# Nanobody design against MraZ

The target was the bacterial transcriptional regulator MraZ.

Target sequence: MFIGEYQHNLDAKKRLAIPAKFRKELGKDAILTRGLDNCLFVFPSEQWKDLATKLGQNPGRSYTRLLLSGASEVDFDSLGRILVPDNLKDYAGLKKETVIIGVLNRLEIWDAKKWNNYKLNLEKDSDKVAEKLEELGII

Starting nanobody (VHH), numbered sequentially along the chain: QVQLQESGGGLVQAGGSLRLSCAASGNVFNILFMGWYRQAPGKEREFVAGILIDFIDYADSVKGRFTISRDNAKNTVYLQMNSLKPEDTAVYYCAALSAQTAEYYWGQGTQVTVSS

Backbone model:
């Protein structure tokens, strides 16, 4: 189970330290792939295998080919870092500052500014929904 | 674990338009794929359009006429169907693939009927 938020920097060689707590839950290797909202997803390799099998049941779909070919198997080095391939770094718009979050079944890697903006927008939307429900007398 | 509710089907004249919606509920956090399939009477269910992460694909028969979109915040996928033809008549099913279970989930379907 992956829980928490950690700030780390992407180094000049595009390596990123993954917290030891998360590495323990990921196992010996992991799959790095495109994620929703222009972040990156990190899956345990076994969980990714199950997903890839289900995706492969629809051969010839362009989205299956593009997702699988763009995914990257990553190993942890002796300092617990992974290499972020250029295609995934560019997709997520990663700069120097990153945020790694645990979201139960996976990790997500975000550009730090993008993540902070995403959180700010979620807080605004929650306030608007709560305010509207009170106005209507529902809560 | 995942429930899908389609809406927006109905009867429309050829050349017309419809917009289908599919809202996901339940364990929605792990939905990576959402899409549309259709099944005409006496035929097998066929792929129409889908979104996997940020990748979109369409069946050749609907390219240029149908547009799929997804609202991740609402866990809802939309299918804008333009220039409808009688051969588009079918029950349209929403489908989702869960990363957690590695299973496809299906809605109950919505009827689209295109009259000439």

All structures and binding changes here were computed from predicted interfaces, and none was measured.

## The CDR loops and target L51, N58 and R106

Adding A99G to the starting binder was predicted to weaken binding. In CDR3, A99 had rested against target L51 and hydrogen-bonded through its backbone to target Q47. The variant could not be placed reliably. Glycine removes the methyl group and makes the backbone more flexible, either of which may have unsettled the loop.

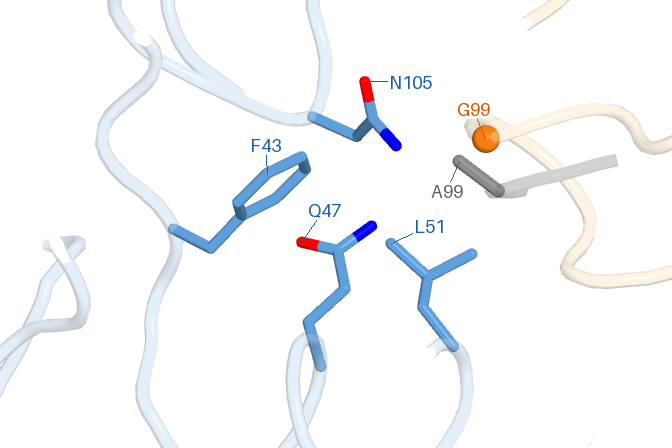
A99G near target F43, Q47, L51 and N105, with the old side chain gray, the new one orange and target residues blue. Dashes in these pictures mark polar contacts in a single prediction; only those that persist from model to model count as bonds in the text.

The predicted effect of D57Y/Y104W, judged against the running best (still the starting design), was a reduction in binding. Binder D57 in CDR2 had hydrogen-bonded to target S62 and touched Y63, while binder Y104 in CDR3 had hydrogen-bonded to target N58. Both side chains grew, and no dependable pose emerged to show which caused the trouble.

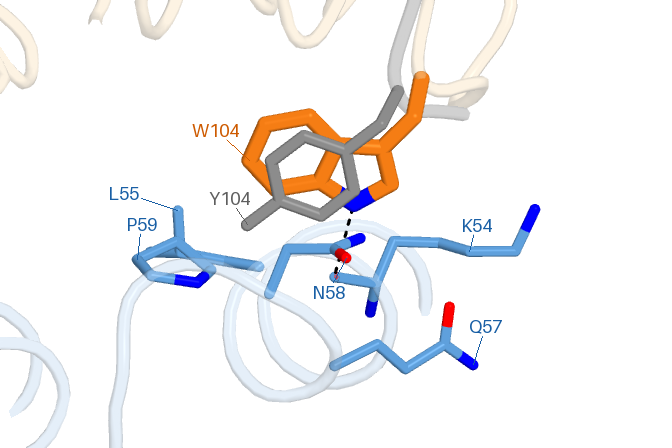
Y104W beside target K54, L55, Q57, N58 and P59.

Variant F29M/Y58W had a computed affinity similar to that of the running best, which stayed in place. Binder F29 in CDR1 had leaned on target V103 and R106. Methionine kept the V103 contact and met R106 through a backbone hydrogen bond, so an aromatic ring seemed dispensable here. Binder position 58 in CDR2 made no lasting contact as either residue.

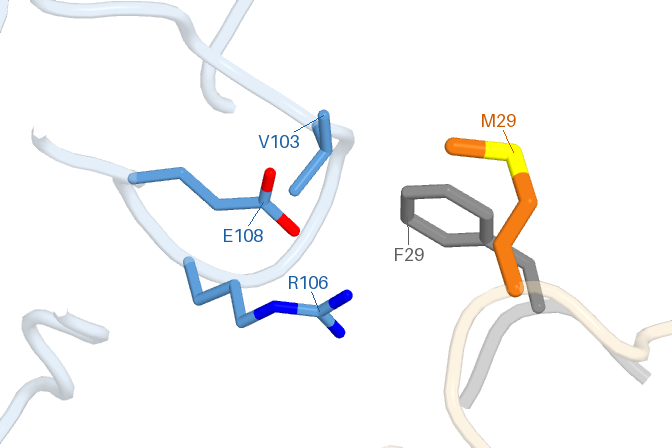
F29M with target V103, R106 and E108.

## The target's R34 strand and flanking helices

After L52A/D54G, the binder showed a large loss in predicted affinity. In CDR2, L52 had nestled among target L55, Y63 and L67, and D54 had formed a salt bridge with target R34 and touched Y91. The binding mode became uncertain. Removing a hydrophobic side chain and a charge together probably left the loop with too little support.

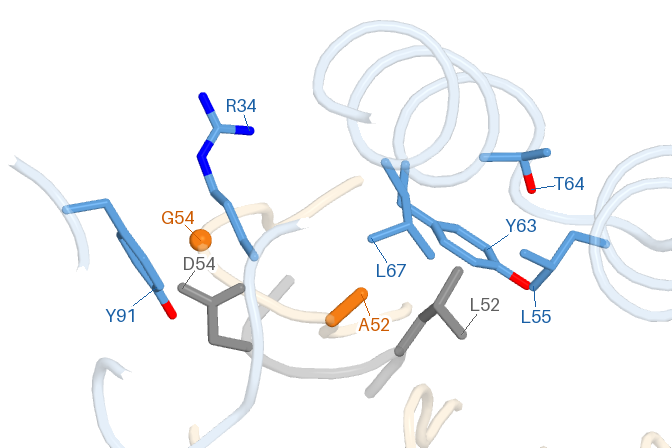
L52A/D54G among target R34, L55, Y63, T64, L67 and Y91.

When F33L/Y104W was made, modelled recognition of the target improved greatly, and this variant became the running best. Binder L33 in CDR1 touched target Y63, as the phenylalanine had. Where binder Y104 had hydrogen-bonded to target N58, W104 lay against K54 and N58 and hydrogen-bonded to the K54 backbone. Binder Y37 also reached target N58, and binder A99 left target L51 while gaining a backbone hydrogen bond to N105.

Tryptophan's broad ring and NH donor plausibly suited this helix end, although neither mutation was tested alone. Its presence here suggested that D57Y had been the liability in the earlier pair.

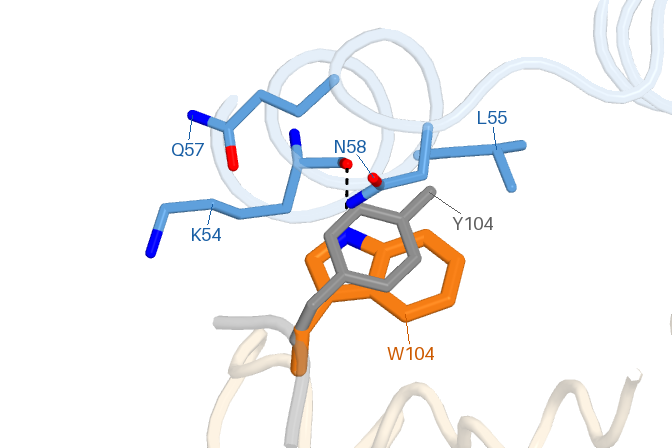
Y104W against target K54, L55, Q57 and N58.

With I53L included, the binder was expected to underperform the running best. This CDR2 residue kept its contacts with target R34 and L36 and added G35. However, binder L52 lost target L55 and L67, and binder D54 lost its salt bridge to R34. Moving the side chain's branch point apparently shifted the neighbouring residues, at a net cost in this background.

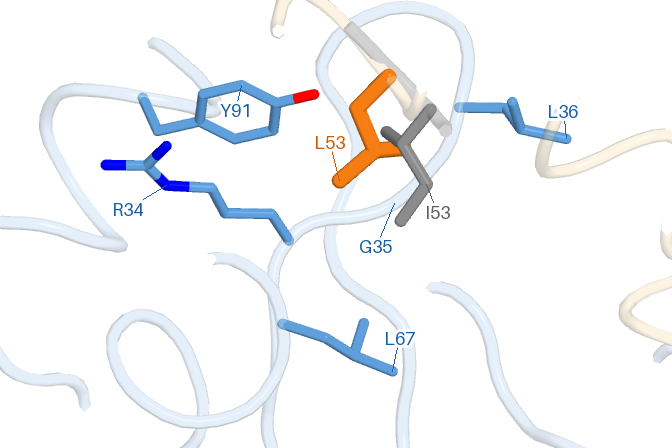
I53L beside target R34, G35, L36, L67 and Y91.

Adding N30Q/L32F in CDR1 was predicted to make binding weaker. Binder N30 had hydrogen-bonded to target R106, whereas the longer glutamine only grazed N105. Binder F32 extended the leucine's contact with target L51 to F41 and F43, but CDR3 lost a backbone hydrogen bond to target N105 and a contact with L51. The larger ring may have gained its packing at the expense of CDR3.

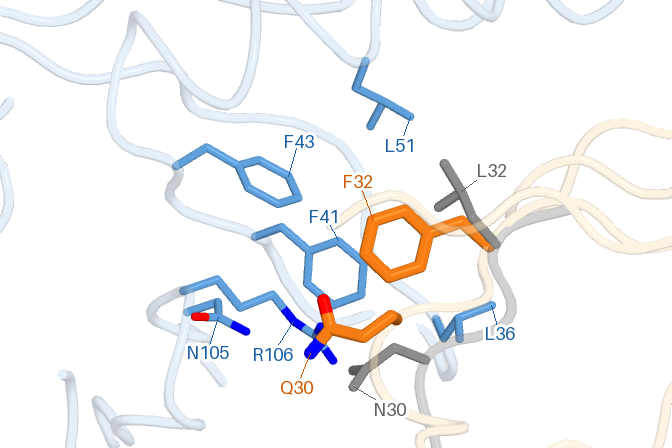
L32F and N30Q near target L36, F41, F43, L51, N105 and R106.

The computed effect of I53P/D54Q/S98P was a severe reduction in binding. Binder I53 had sat against target R34 and L36, binder D54 had paired with R34, and S98 in CDR3 had only brushed target L51. No trustworthy pose was found. Prolines restrict the backbone and remove its NH donor, so they may have distorted both loops, while glutamine could not supply aspartate's charge.

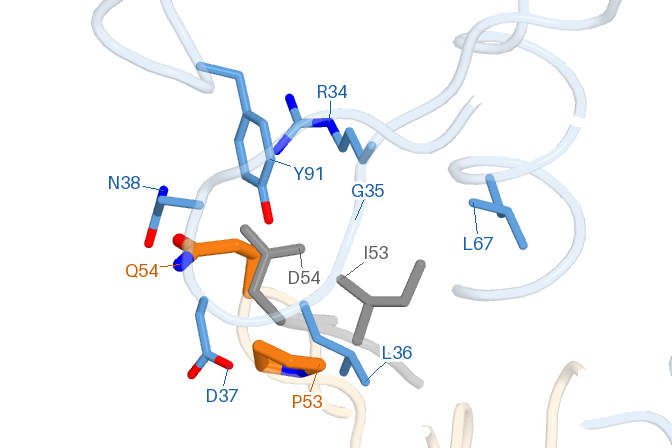
I53P and D54Q, laid onto the earlier design's pose, with target R34, G35, L36, D37, N38, L67 and Y91.

## The target's F41/F43 patch, R61 loop and K54

Variant A99V had higher predicted affinity and replaced the running best. Binder A99 had offered only its backbone hydrogen bond to target N105. Valine kept that bond and settled against target F41, F43 and R106. Its branched, nonpolar side chain probably filled space beside the aromatic rings that alanine could not reach, consistent with the poor showing of glycine.

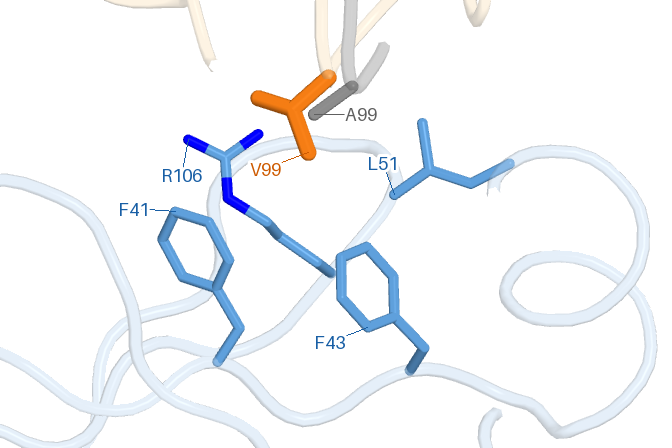
A99V with target F41, F43, L51 and R106.

After F29S/M34I/I53L, the model showed a further gain in affinity, and all three mutations were carried forward. In CDR1, position 29 was by now only skimming the target and continued to do so as serine, while position 34 had no stable contact before or after. Binder L53 touched target R34, G35 and L36, giving up the isoleucine's contact with L67, and binder D54 again lost its salt bridge.

Elsewhere, binder D57 and framework D60 engaged target R61, the latter through a salt bridge, although binder K63 brought a like charge close by. Since I53L alone had lowered predicted binding, the gain presumably depended on its partners or on the V99 background. The contacts did not reveal which.

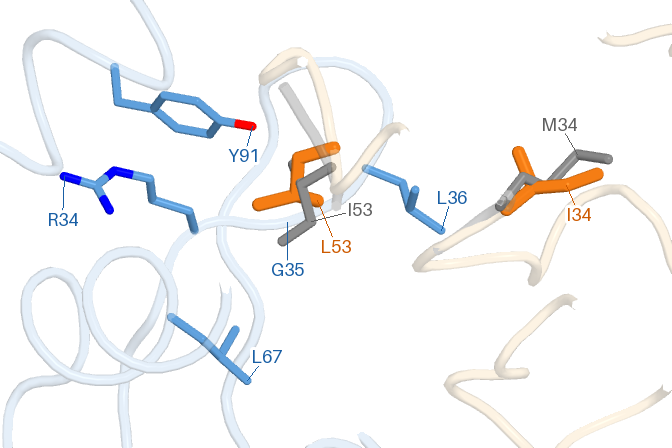
I53L and M34I, shown with target R34, G35, L36, L67 and Y91.

When E103P was introduced, predicted recognition deteriorated sharply. Binder E103 in CDR3 had formed a salt bridge with target K54, which proline hardly reached. Binder L97 and A102 also lost target L51, and binder Q100 lost its backbone hydrogen bond to N105. The damage therefore seemed to involve both the missing charge and a reshaped loop.

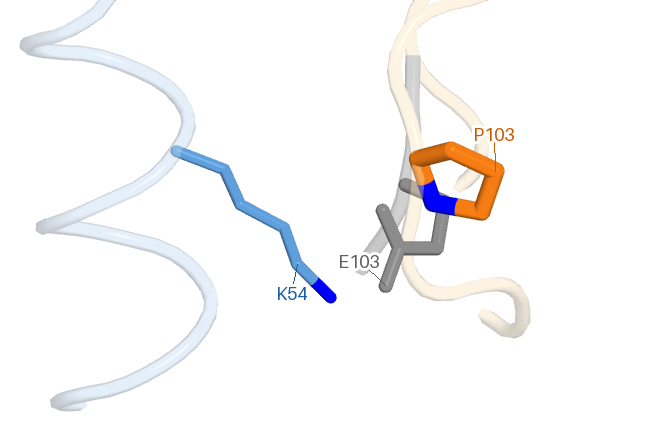
E103P next to target K54.

With N30D/L32Y/V99A included, the binder was predicted to fall short of the running best. Binder D30 turned the hydrogen bond to target R106 into a salt bridge. Binder Y32 kept target L51, added F41 and L67, and hydrogen-bonded to the R34 backbone. Meanwhile, binder A99 gave up valine's packing against target F41, F43 and R106. Given the earlier A99V result, that reversion was a likely cost, and the new CDR1 contacts did not rescue the variant.

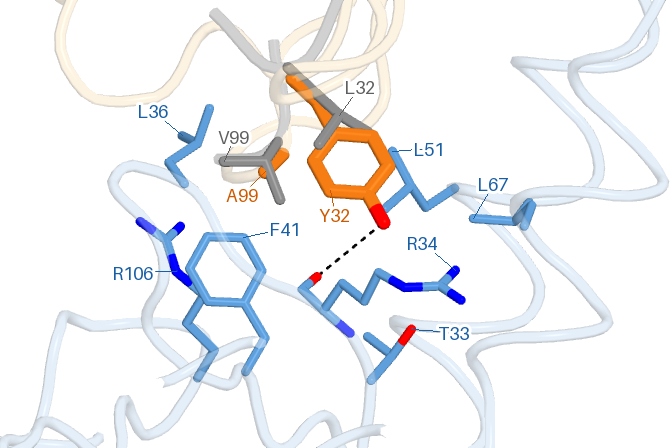
V99A and L32Y among target T33, R34, L36, F41, L51, L67 and R106.

## The target's Y63 helix and central sheet

Adding L52Y/S98D made no clear difference to predicted binding, and the running best was retained. Binder L52 had touched target Y63, and tyrosine spread onto L66 and L67 as well. Binder position 98 stayed at the fringe of target L51, while V99 traded target R106 for L51. There appeared to be room for a ring at position 52, but the pair brought no net benefit.

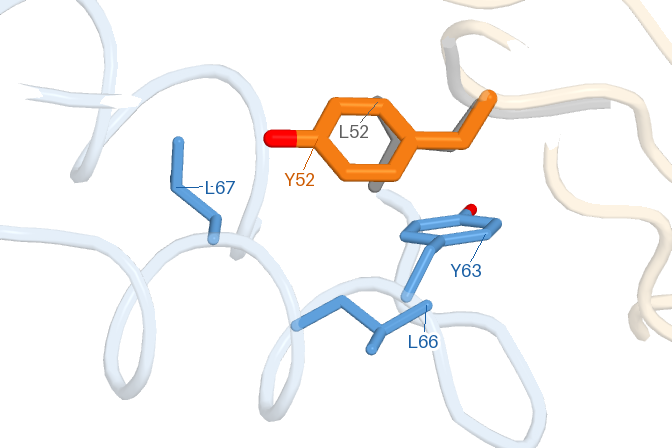
L52Y against target Y63, L66 and L67.

The modelled effect of G50I/D57L in CDR2 was a steep reduction in binding. Binder I50 reached target Y63, where glycine had made no regular contact. Binder D57 had hydrogen-bonded to the target's R61 and S62 backbone and to the S62 side chain, but leucine merely lay against S62 and Y63. The salt bridge from binder D60 to target R61 also disappeared. This polar loop probably needed a hydrogen-bond acceptor, although crowding by I50 could have contributed.

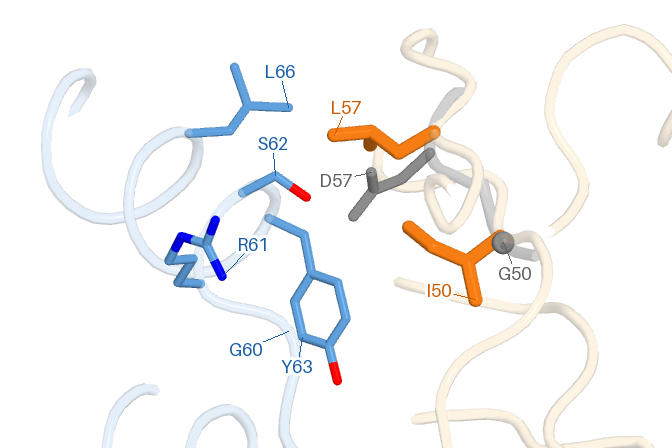
D57L and G50I beside target G60, R61, S62, Y63 and L66.

Variant L53M/L97P had far lower computed affinity than the running best. Binder L53 had covered target R34, G35 and L36, and L97 in CDR3 had pressed against target L51 and L55. The variant had no well-defined pose. Proline was the more drastic change, removing a hydrophobic contact and constraining CDR3, but its effect could not be separated from that of methionine.

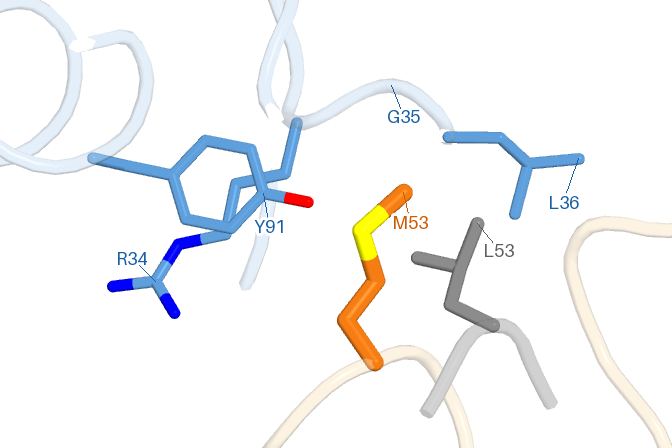
L53M near target R34, G35, L36 and Y91.

After V99T, the binder showed a large loss in predicted affinity. Threonine kept the backbone hydrogen bond to target N105 and hydrogen-bonded to R106, but lost valine's packing against F41, F43 and R106. The two side chains are nearly the same shape, so the likely cause was placing a hydroxyl against a nonpolar patch, a cost the new hydrogen bond did not repay.

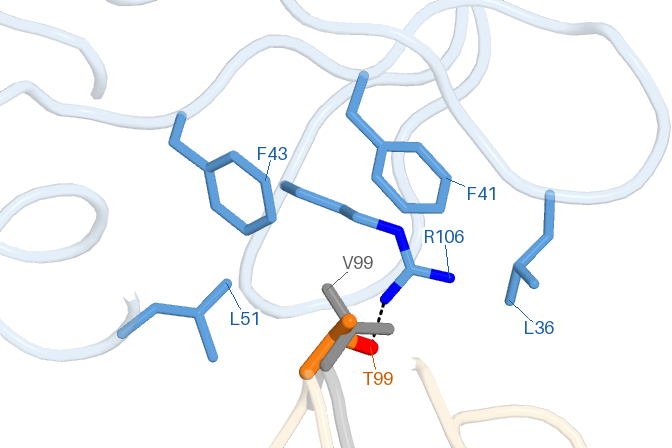
V99T with target L36, F41, F43, L51 and R106.

## What the target favors

The best design overall carried F29S/F33L/M34I/I53L/A99V/Y104W. It had a confidently modelled interface and was predicted to bind far better than the starting nanobody.

Final sequence: QVQLQESGGGLVQAGGSLRLSCAASGNVSNILLIGWYRQAPGKEREFVAGILLDFIDYADSVKGRFTISRDNAKNTVYLQMNSLKPEDTAVYYCAALSVQTAEWYWGQGTQVTVSS

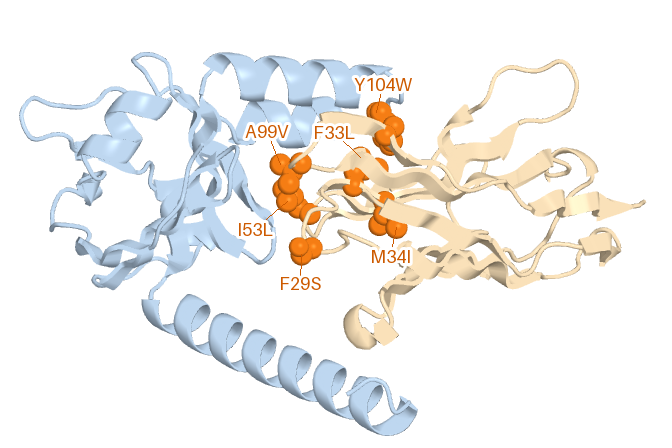
The whole final complex, with the target pale blue, the binder pale orange and side chains that differ from the start as orange spheres.

The predictions most clearly favored a compact, branched, nonpolar residue at binder position 99, with valine against target F41 and F43. Along the target's L51–N58 stretch, they favored leucine at binder position 97, glutamate at 103 to pair with K54, and tryptophan at 104, which arrived together with L33.

On the CDR2 side, the favored design placed binder L33, F47 and L52 around target Y63, F55 against target L66, and an aliphatic residue at 53 against target R34–L36. Acidic binder D57 and D60 suited the target's R61–S62 loop. In CDR1, binder N30 hydrogen-bonded to target R106 and L32 touched target L51.

The predictions disfavored glycine or threonine at binder position 99 and proline at 103. On the weaker evidence of combined mutations, they also disfavored other prolines in CDR2 or CDR3, tyrosine or leucine at 57, aromatic rings at 32, and shrinking 52 and 54 together. Added contacts brought no predicted benefit in variants that also gave up the V99 packing on target F41 and F43 or the D57 hydrogen bonds.